# Substitutions in a nanobody against a UPF0102 protein

The target was the UPF0102 protein SAMEA3545284_00886 from Bacillota.

Target sequence: MNNIRFGRVGEDAAVMLLEAQGYEILDRNYKCSCGEIDIIAVKDAEISFVEVKTRKNSIYGRPCEAVDHRKQRHIRDAAICYLRDVCKRQCVFRRMHFDVIEIVMEHIIDSF

Starting nanobody, numbered sequentially along the chain: QVQLQESGGGLVQAGGSLRLSCAASEHTSSIRQMGWFRQAPGKEREFVAAIYTKSGFTYYADSVKGRFTISRDNAKRTQYLQMSSLKPEDTAVYYCAAISGYHRLTGPSQADYWGQGTQVTVSS

Modelled complex:
């Protein structure tokens, strides 16, 4: 499975997780000139801007790495763009959240 | 298959009001947004209003904001477009639309389901 397809499977799983937790997805893969956001979701009038990280194996991997400082800045800038350009004061949220969802997937062949 | 049926179109004088309805023929939990587009003679189909089916969050084209209100009755699988302060430039065929994807309903290419349309004519 190439990295693009693996990343898309992870993003789809993150969407399913969010929906199971009671979120409604407002947008996916939102892009503006200064950044991009993987998932934008809402629950209880609180908006969440979510970065999805996907990896194959937690046993051999490092602990989940924080989103680096440059990426954080781009995500925050994209969130401002979204609120200004898409919401246009037509919606009011109680809070904003900047979340990471890490998806770890492993296919264990011949496990028994 | 989802089928969308509009009703409530007609002739109205400028400054008047009209309410459009759009009913879905069958239940589908995969529809995430419903909305309205319109097409005036000689123009492209343009976005009017949309509503998220769970939260009820709404958004509008700038040209109708403050005059039109979209709402939804989940039990009846029906959405409504209340149009007030109507102007001759609001004259168009109004189409109900729905999307099952996770993107905003911003253009006609993003809609998965369409109604047949209902004519609204605003006379001066």
């Amino acid at each position: 499975m190439n990295n693009i397809r693996f990343g898309r499977v992870g993003e789809d799983a993150a969407v399913m997780l969010l929906e199971a937790q009671g979120y409604e997805i407002l947008d996916r893969n939102y892009k503006c000139s200064c950044g991009e956001i993987d998932i934008i979701a809402v629950k209880d009038a609180e908006i969440s801007f979510v970065e999805v990280k996907t990896r194959k194996n937690s046993i051999y991997g490092r602990p989940c790495e924080a989103v680096d400082h440059r990426k954080q800045r781009h995500i925050r800038d994209a969130a401002i763009c979204y609120l200004r350009d898409v919401c246009k004061r037509q919606c009011v949220f109680r809070r904003m959240h900047f979340d990471v969802i890490e998806i770890v997937m492993e296919h264990i062949i011949d496990s028994f | 298959q989802v089928q969308l049926q509009e009703s409530g179109g007609g002739l109205v004088q400028a400054g008047g009001s009209l309410r459009l309805s759009c009913a879905a023929s069958e239940h589908t939990s995969s529809i995430r947004q419903m909305g309205w587009f319109r097409q005036a003679p000689g123009k492209e189909r343009e976005f009017v209003a949309a509503i998220y089916t769970k939260s009820g969050f709404t958004y509008y084209a700038d040209s109708v904001k403050g005059r039109f209100t979209i709402s939804r009755d989940n039990a009846k699988r029906t959405q409504y477009l209340q149009m007030s302060s109507l102007k001759p430039e609001d004259t168009a065929v109004y189409y109900c639309a729905a999307i099952s994807g996770y993107h905003r309903l911003t253009g006609p290419s993003q809609a998965d389901y369409w109604g047949q349309g209902t004519q609204v004519t605003v006379s001066s």

All structures and effects on binding described here came from prediction, so they are presumably reasonable estimates, but none was measured.

## Arg32 to Phe and Lys54 to Gly

With Arg32 to Phe and Lys54 to Gly, predicted binding was far weaker than that of the starting design, which served as the template, the best design so far. The binder's Arg32, in CDR1, had formed a salt bridge with target Glu19, while Lys54 in CDR2 lay against target Glu24 and hydrogen-bonded to it through the backbone. The variant could not be placed reliably, perhaps because two positive charges had left an acidic surface.

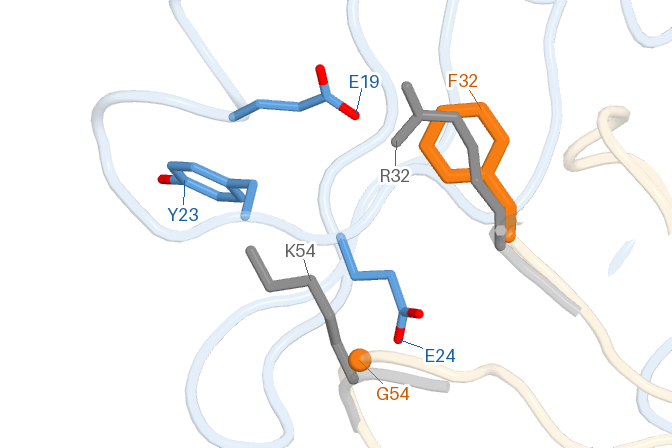
Arg32 to Phe and Lys54 to Gly, overlaid on the template's pose near target Glu19, Tyr23 and Glu24, with old side chains gray, new ones orange and target residues blue. Throughout, dashed lines are the polar contacts of just the one model drawn; the text follows the consensus of the predictions, so the two can differ.

## Arg32 to Asn and Tyr52 to Trp

Predicted affinity after Arg32 to Asn and Tyr52 to Trp fell sharply, again without a trustworthy pose. Tyr52 in CDR2 had rested on target Glu24 and Leu26 and hydrogen-bonded to the Leu26 backbone. Tryptophan may have been too bulky there, but asparagine's inability to form the Glu19 salt bridge was equally plausible as a cause.

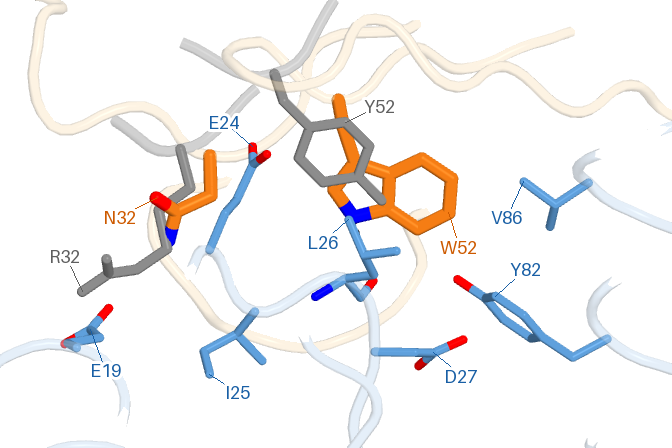
Tyr52 to Trp and Arg32 to Asn, with target Glu19, Glu24 and Leu26.

## Arg32 to Gly, Tyr102 to Leu and His103 to Gly

Making Arg32 to Gly, Tyr102 to Leu and His103 to Gly sent modelled binding far down and left the pose uncertain. In CDR3, Tyr102 had nestled against target Val15, Glu19, Ile25 and Arg28 and hydrogen-bonded to Glu19, whereas His103 only grazed Asp27 and Arg28. The variant thus lacked both of the side chains that had bonded to Glu19.

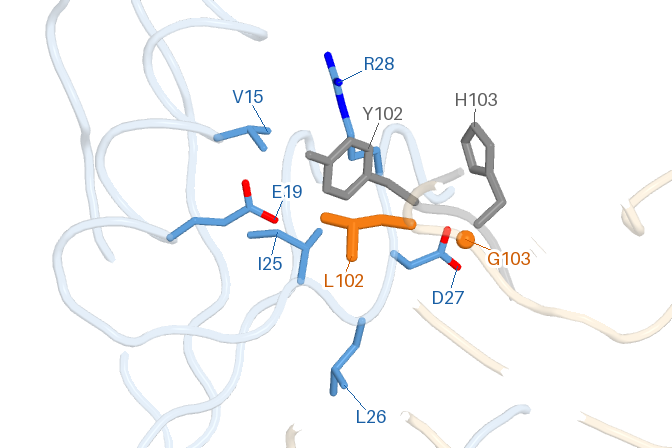
Tyr102 to Leu and His103 to Gly, overlaid on the template's pose near target Val15, Glu19, Ile25 and Arg28.

## Tyr52 to His and Thr53 to Arg

The Tyr52 to His and Thr53 to Arg variant far outperformed the template in predicted binding and replaced it. The smaller His52 still lay on target Glu24 and Leu26, though without the hydrogen bond. Thr53 had hardly reached Glu24, but Arg53 bonded to it through the backbone, and binder Arg104 gained a backbone hydrogen bond to target Asp27. A compact ring and extra positive charge may have seated CDR2 better, but their contributions could not be separated.

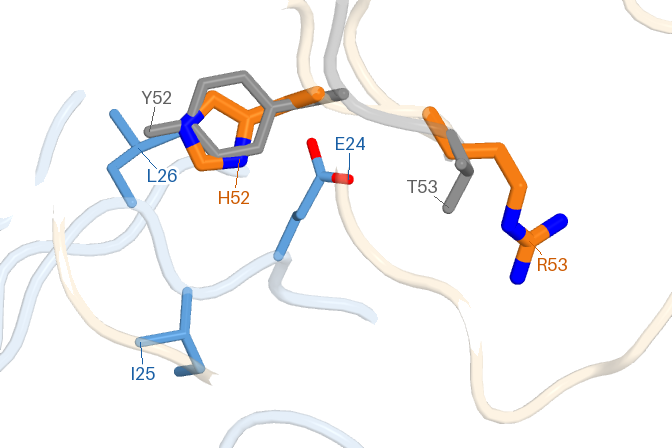
Tyr52 to His and Thr53 to Arg beside target Glu24, Ile25 and Leu26.

## Arg32 to Lys and Arg104 to His

Carrying Arg32 to Lys and Arg104 to His, the binder was predicted to bind worse than the template. Lys32 preserved the salt bridge to target Glu19, and His104 in CDR3 kept the backbone bond to Asp27 and the contact with Val86. The contacts offered no clear explanation, although a mostly neutral histidine might suit the neighborhood of Asp27 less well than arginine.

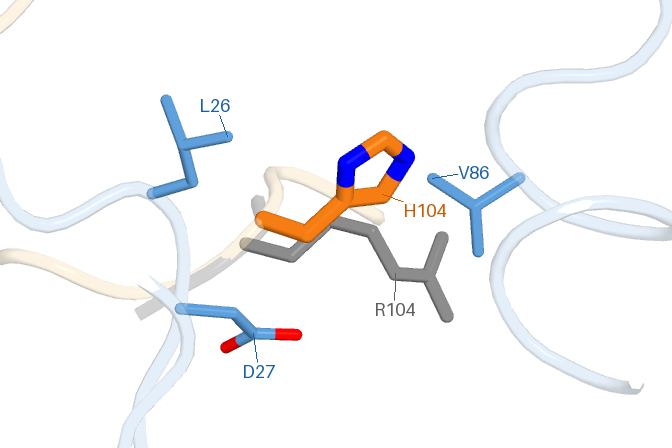
Arg104 to His near target Leu26, Asp27 and Val86.

## Lys54 to Arg and Phe57 to Ile

For Lys54 to Arg with Phe57 to Ile, computed binding was on par with the template, which was retained. Arg54 kept lysine's contacts and added a hydrogen bond to the backbone of target Tyr23. Ile57 in CDR2 covered the same hydrophobic patch as phenylalanine, target Leu26, Val42 and Cys91, and also reached Phe93. Meanwhile binder Arg53 lost its bond to Glu24, possibly offsetting these gains.

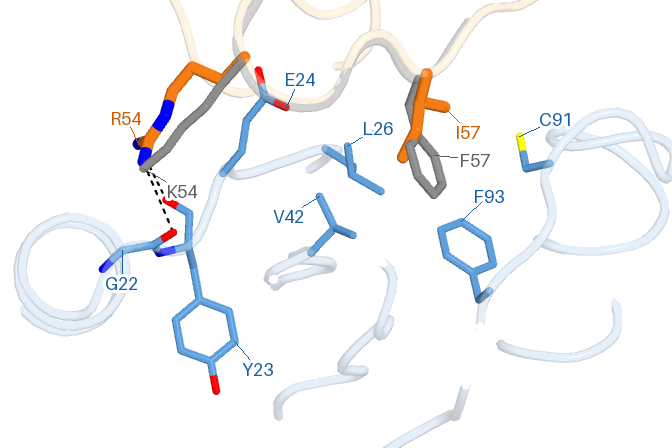
Phe57 to Ile and Lys54 to Arg, with target Tyr23, Glu24, Leu26, Val42 and Phe93.

## Arg53 to Asp and Tyr102 to Leu

Expected affinity after Arg53 to Asp and Tyr102 to Leu was reduced. Asp53 maintained the backbone bond to target Glu24 but brought a negative charge near it. Leu102 still touched target Ile25 and Arg28, yet lost Val15 and Glu19, presumably because it was shorter than tyrosine and had no hydroxyl to offer the carboxylate.

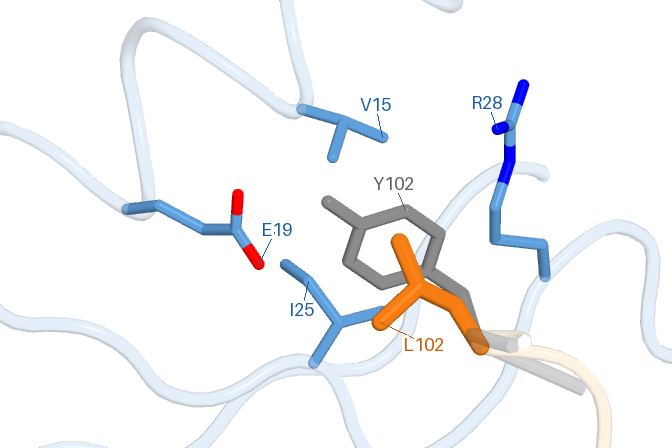
Tyr102 to Leu among target Val15, Glu19, Ile25 and Arg28.

## Phe57 to Trp and Tyr102 to Leu

When Phe57 to Trp was paired with Tyr102 to Leu, predicted binding went down. Trp57 spread further over the hydrophobic patch, adding target Ile47 and Phe93, while Leu102 again gave up Val15 and Glu19. The recurring loss pointed toward Tyr102 as the cause, though tryptophan's own effect remained unknown.

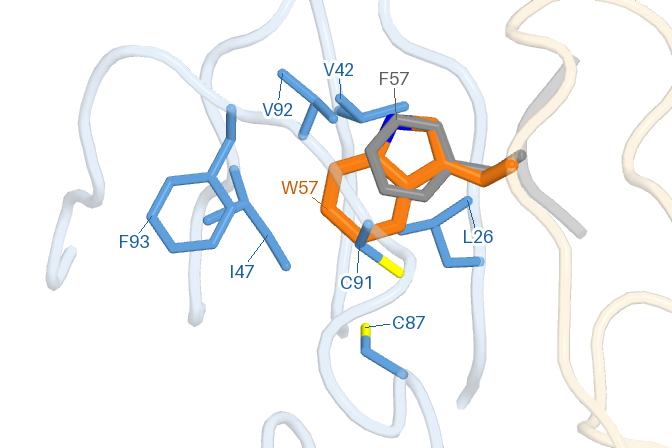
Phe57 to Trp against target Leu26, Val42, Ile47, Cys91 and Phe93.

## Ser55 to Leu and His103 to Lys

The Ser55 to Leu and His103 to Lys variant underperformed the template in modelled binding. Ser55 in CDR2 had bonded to target Glu24 through both backbone and hydroxyl. Leu55 traded these bonds for packing on Glu24, Leu26 and Val42, and binder residues 53 and 54 lost their backbone bonds to Glu24 too. Lys103 kept target Arg28 and added Asn29. New salt bridges from binder Arg32 and Lys54 to Glu24 apparently could not replace the hydrogen-bond network.

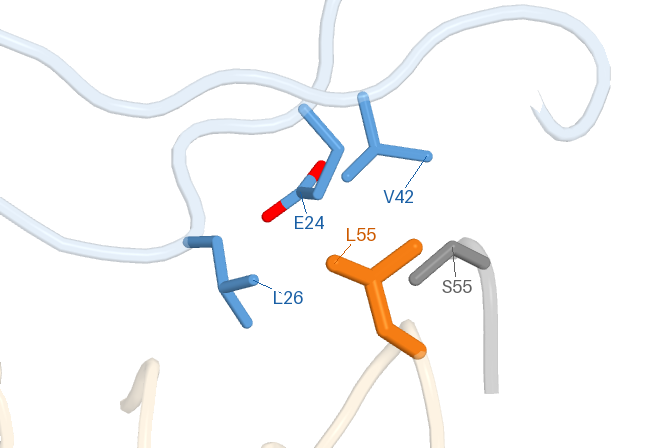
Ser55 to Leu beside target Glu24, Leu26 and Val42.

## His52 to Phe and His103 to Gln

Bearing His52 to Phe and His103 to Gln, the binder was expected to bind less well than the template. Phe52 touched target Glu24 and Leu26 as histidine had, but Gln103 left Arg28 and only brushed Asp27. The backbone bonds from binder Arg53 to Glu24 and Arg104 to Asp27 both disappeared, suggesting that the two loops sat less snugly.

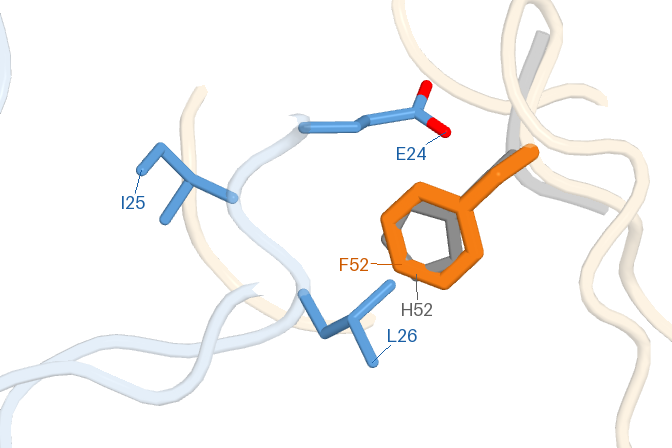
His52 to Phe near target Glu24, Ile25 and Leu26.

## His52 to Phe, Ser100 to Asp and Arg104 to Val

With His52 to Phe, Ser100 to Asp and Arg104 to Val, computed binding was far weaker than the template's. Phe52 again retained its packing, and position 100 in CDR3 made no lasting contact before or after. Val104 held on to target Val86 but lost the backbone bond to Asp27. Removing a positive charge and adding a negative one probably made CDR3 a poorer match for that aspartate.

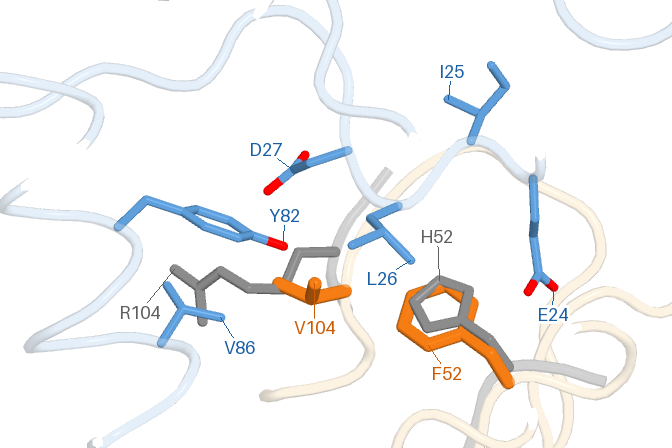
Arg104 to Val and His52 to Phe, with target Glu24, Leu26, Asp27 and Val86.

## Phe57 to Ile, Thr58 to Ser and Thr106 to Ile

Predicted affinity after Phe57 to Ile, Thr58 to Ser and Thr106 to Ile improved, and this variant became the template. Ile57 kept target Leu26 and Val42 and exchanged Cys91 for Phe93. Ser58 in CDR2 came just within reach of Gln90 and Cys91, while position 106 in CDR3 stayed off the target.

The gain may have been indirect: binder Tyr59 settled on target Val86, and Arg104 acquired a salt bridge to Asp27 and packing on Tyr30. Ile57 had already appeared in a variant with no net predicted gain, so it could not simply take the credit.

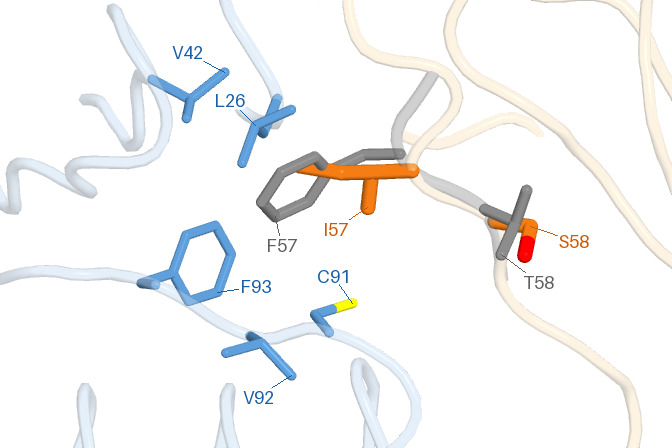
Phe57 to Ile and Thr58 to Ser by target Leu26, Val42, Cys91 and Phe93.

## Lys54 to Ser, Ser58 to Thr and Arg104 to His

Introducing Lys54 to Ser, Ser58 to Thr and Arg104 to His drove modelled binding steeply down. Ser54 kept the contacts with target Glu24, without the charge, and Thr58 remained marginal. His104 found Leu26 and a hydrogen bond to Tyr82, but surrendered Tyr30 and both the salt bridge and the backbone bond to Asp27. Those polar losses seemed the likeliest cause.

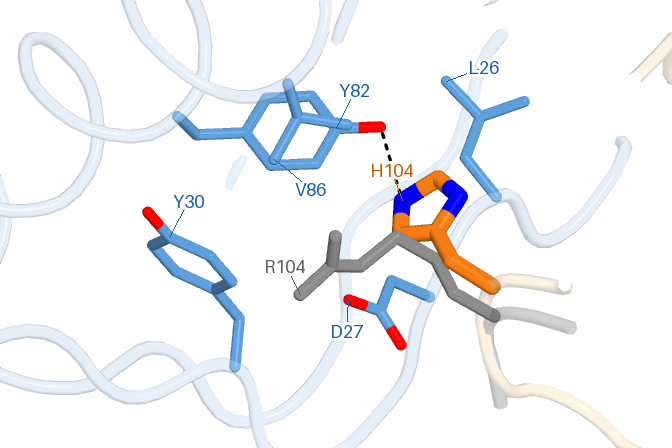
Arg104 to His among target Leu26, Asp27, Tyr30, Tyr82 and Val86.

## Arg53 to Trp, Ser58 to Lys and Tyr59 to Gly

The Arg53 to Trp, Ser58 to Lys and Tyr59 to Gly variant fell far short of the template in predicted binding. Trp53 made a backbone bond to target Glu24, which Arg53 only skimmed in this template, and Lys58 stayed as peripheral as serine. Gly59 lost tyrosine's packing on target Val86, and binder Arg104 slipped off Tyr30. The missing ring, a more flexible backbone and the lost charge at 53 could all have contributed.

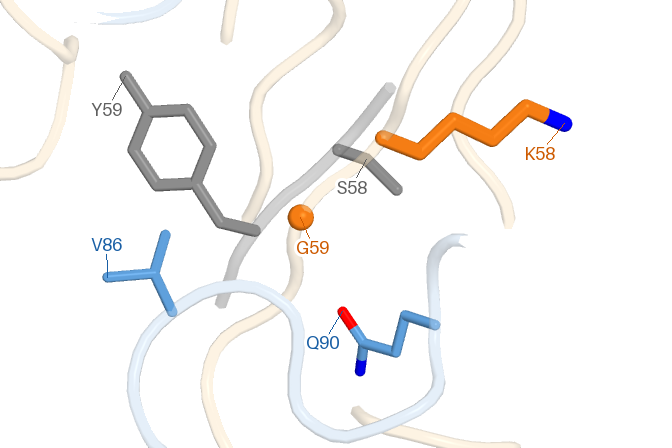
Ser58 to Lys and Tyr59 to Gly near target Val86 and Gln90.

## Arg32 to Gln and Arg104 to Lys

Carrying Arg32 to Gln and Arg104 to Lys, the binder was predicted to bind far worse than the template. Neutral Gln32 scarcely contacted target Glu19 and Glu24, and the salt bridge was gone. Lys104 merely leaned on Asp27, losing its bonds there along with Tyr30 and Val86. This suggested that the site used arginine's reach and flat guanidinium group as well as its charge.

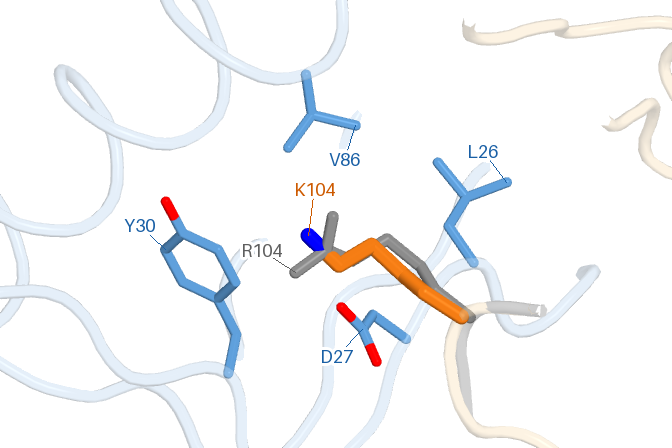
Arg104 to Lys near target Asp27, Tyr30 and Val86.

## Lys54 to Arg and Ile99 to Gly

With Lys54 to Arg and Ile99 to Gly, computed binding was stronger than the template's, and both substitutions were carried forward. Arg54 retained the contacts with target Glu24 and again bonded to the Tyr23 backbone. Position 99 in CDR3 had no stable contact either way, although binder His103 lost its touch on target Asn29 and its bond to the Arg28 backbone. Since Arg54 had brought no net gain in its earlier pairing, the new background or a CDR3 adjustment around glycine may have mattered.

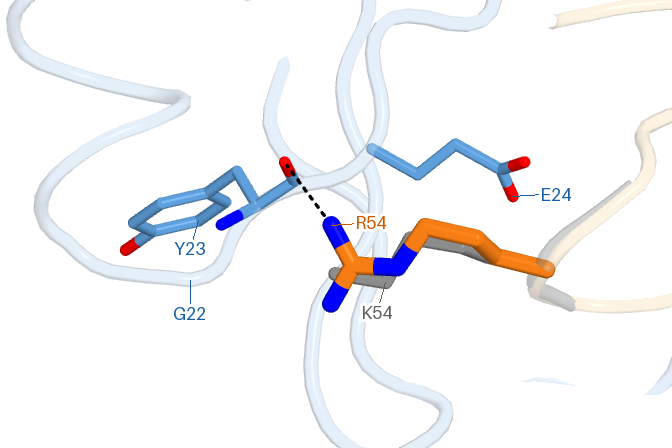
Lys54 to Arg beside target Gly22, Tyr23 and Glu24.

## Arg32 to Tyr and Ser55 to Asn

Expected affinity after Arg32 to Tyr and Ser55 to Asn was greatly reduced, and no dependable pose emerged. Tyrosine could not reproduce the salt bridge to target Glu19, and asparagine, though polar, may not have fitted where serine bonded to Glu24.

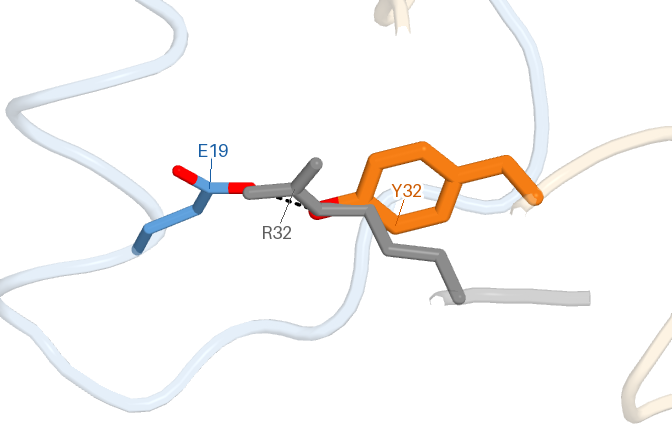
Arg32 to Tyr with target Glu19.

## Arg54 to Lys and Ser55 to Lys

Making Arg54 to Lys and Ser55 to Lys lowered predicted binding by a wide margin. Lys54 still lay on target Glu24 but no longer bonded to it or to Tyr23. Lys55 packed on Glu24 and Val42 without serine's hydrogen bonds, and binder Ile57 lost Val42. As with leucine, a larger residue at 55 seemed to disrupt the network, here despite a complementary charge.

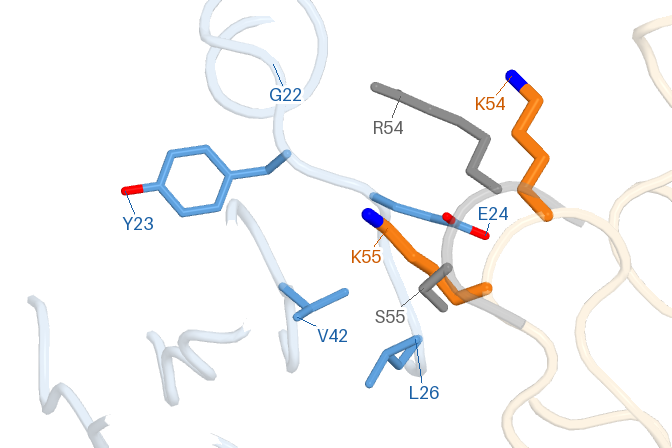
Ser55 to Lys and Arg54 to Lys, with target Tyr23, Glu24 and Val42.

## The final design and what the target favored

The best design combined Tyr52 to His, Thr53 to Arg, Lys54 to Arg, Phe57 to Ile, Thr58 to Ser, Ile99 to Gly and Thr106 to Ile. It was predicted to bind far better than the start, with a confidently modelled interface.

Final sequence: QVQLQESGGGLVQAGGSLRLSCAASEHTSSIRQMGWFRQAPGKEREFVAAIHRRSGISYYADSVKGRFTISRDNAKRTQYLQMSSLKPEDTAVYYCAAGSGYHRLIGPSQADYWGQGTQVTVSS

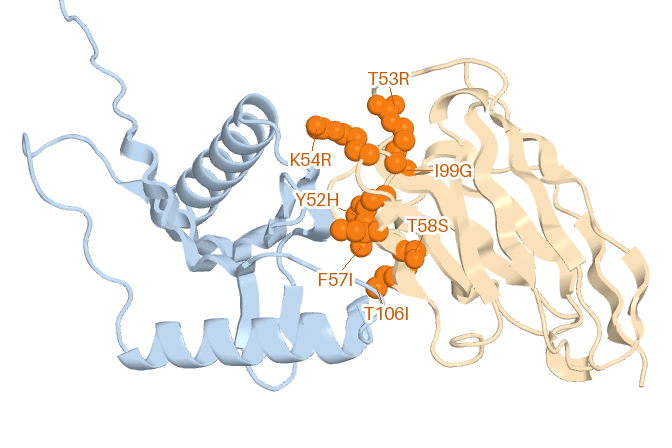
The final complex, with the target pale blue, the binder pale orange and side chains that differ from the start as orange spheres.

Substitutions always came in groups, so the preferences at single positions were inferences. The predictions favored a binder that engaged three target carboxylates. Glu19 took a salt bridge from binder Arg32 and a hydrogen bond from Tyr102, whose ring also covered target Val15, Ile25 and Arg28. Glu24 was held by the CDR2 backbone and the small hydroxyl side chain of Ser55, with His52 alongside and Arg54 reaching the target's Tyr23 backbone. Asp27 paired best with Arg104, which also lay across target Tyr30 and Val86.

Around these anchors, the models favored a hydrophobic residue at binder position 57, against target Leu26, Val42 and Phe93, and an aromatic ring at 59, against Val86. Framework Tyr60 and Asp62 completed the edge at target Gln90 and Lys88.

The predictions argued against replacing Arg32, Tyr102 or Arg104, even with lysine for arginine, against enlarging Ser55 or reducing Tyr59 to glycine, and against adding acidic residues to loops that faced this acidic surface. Extra packing generally did not make up for lost bonds to the three carboxylates.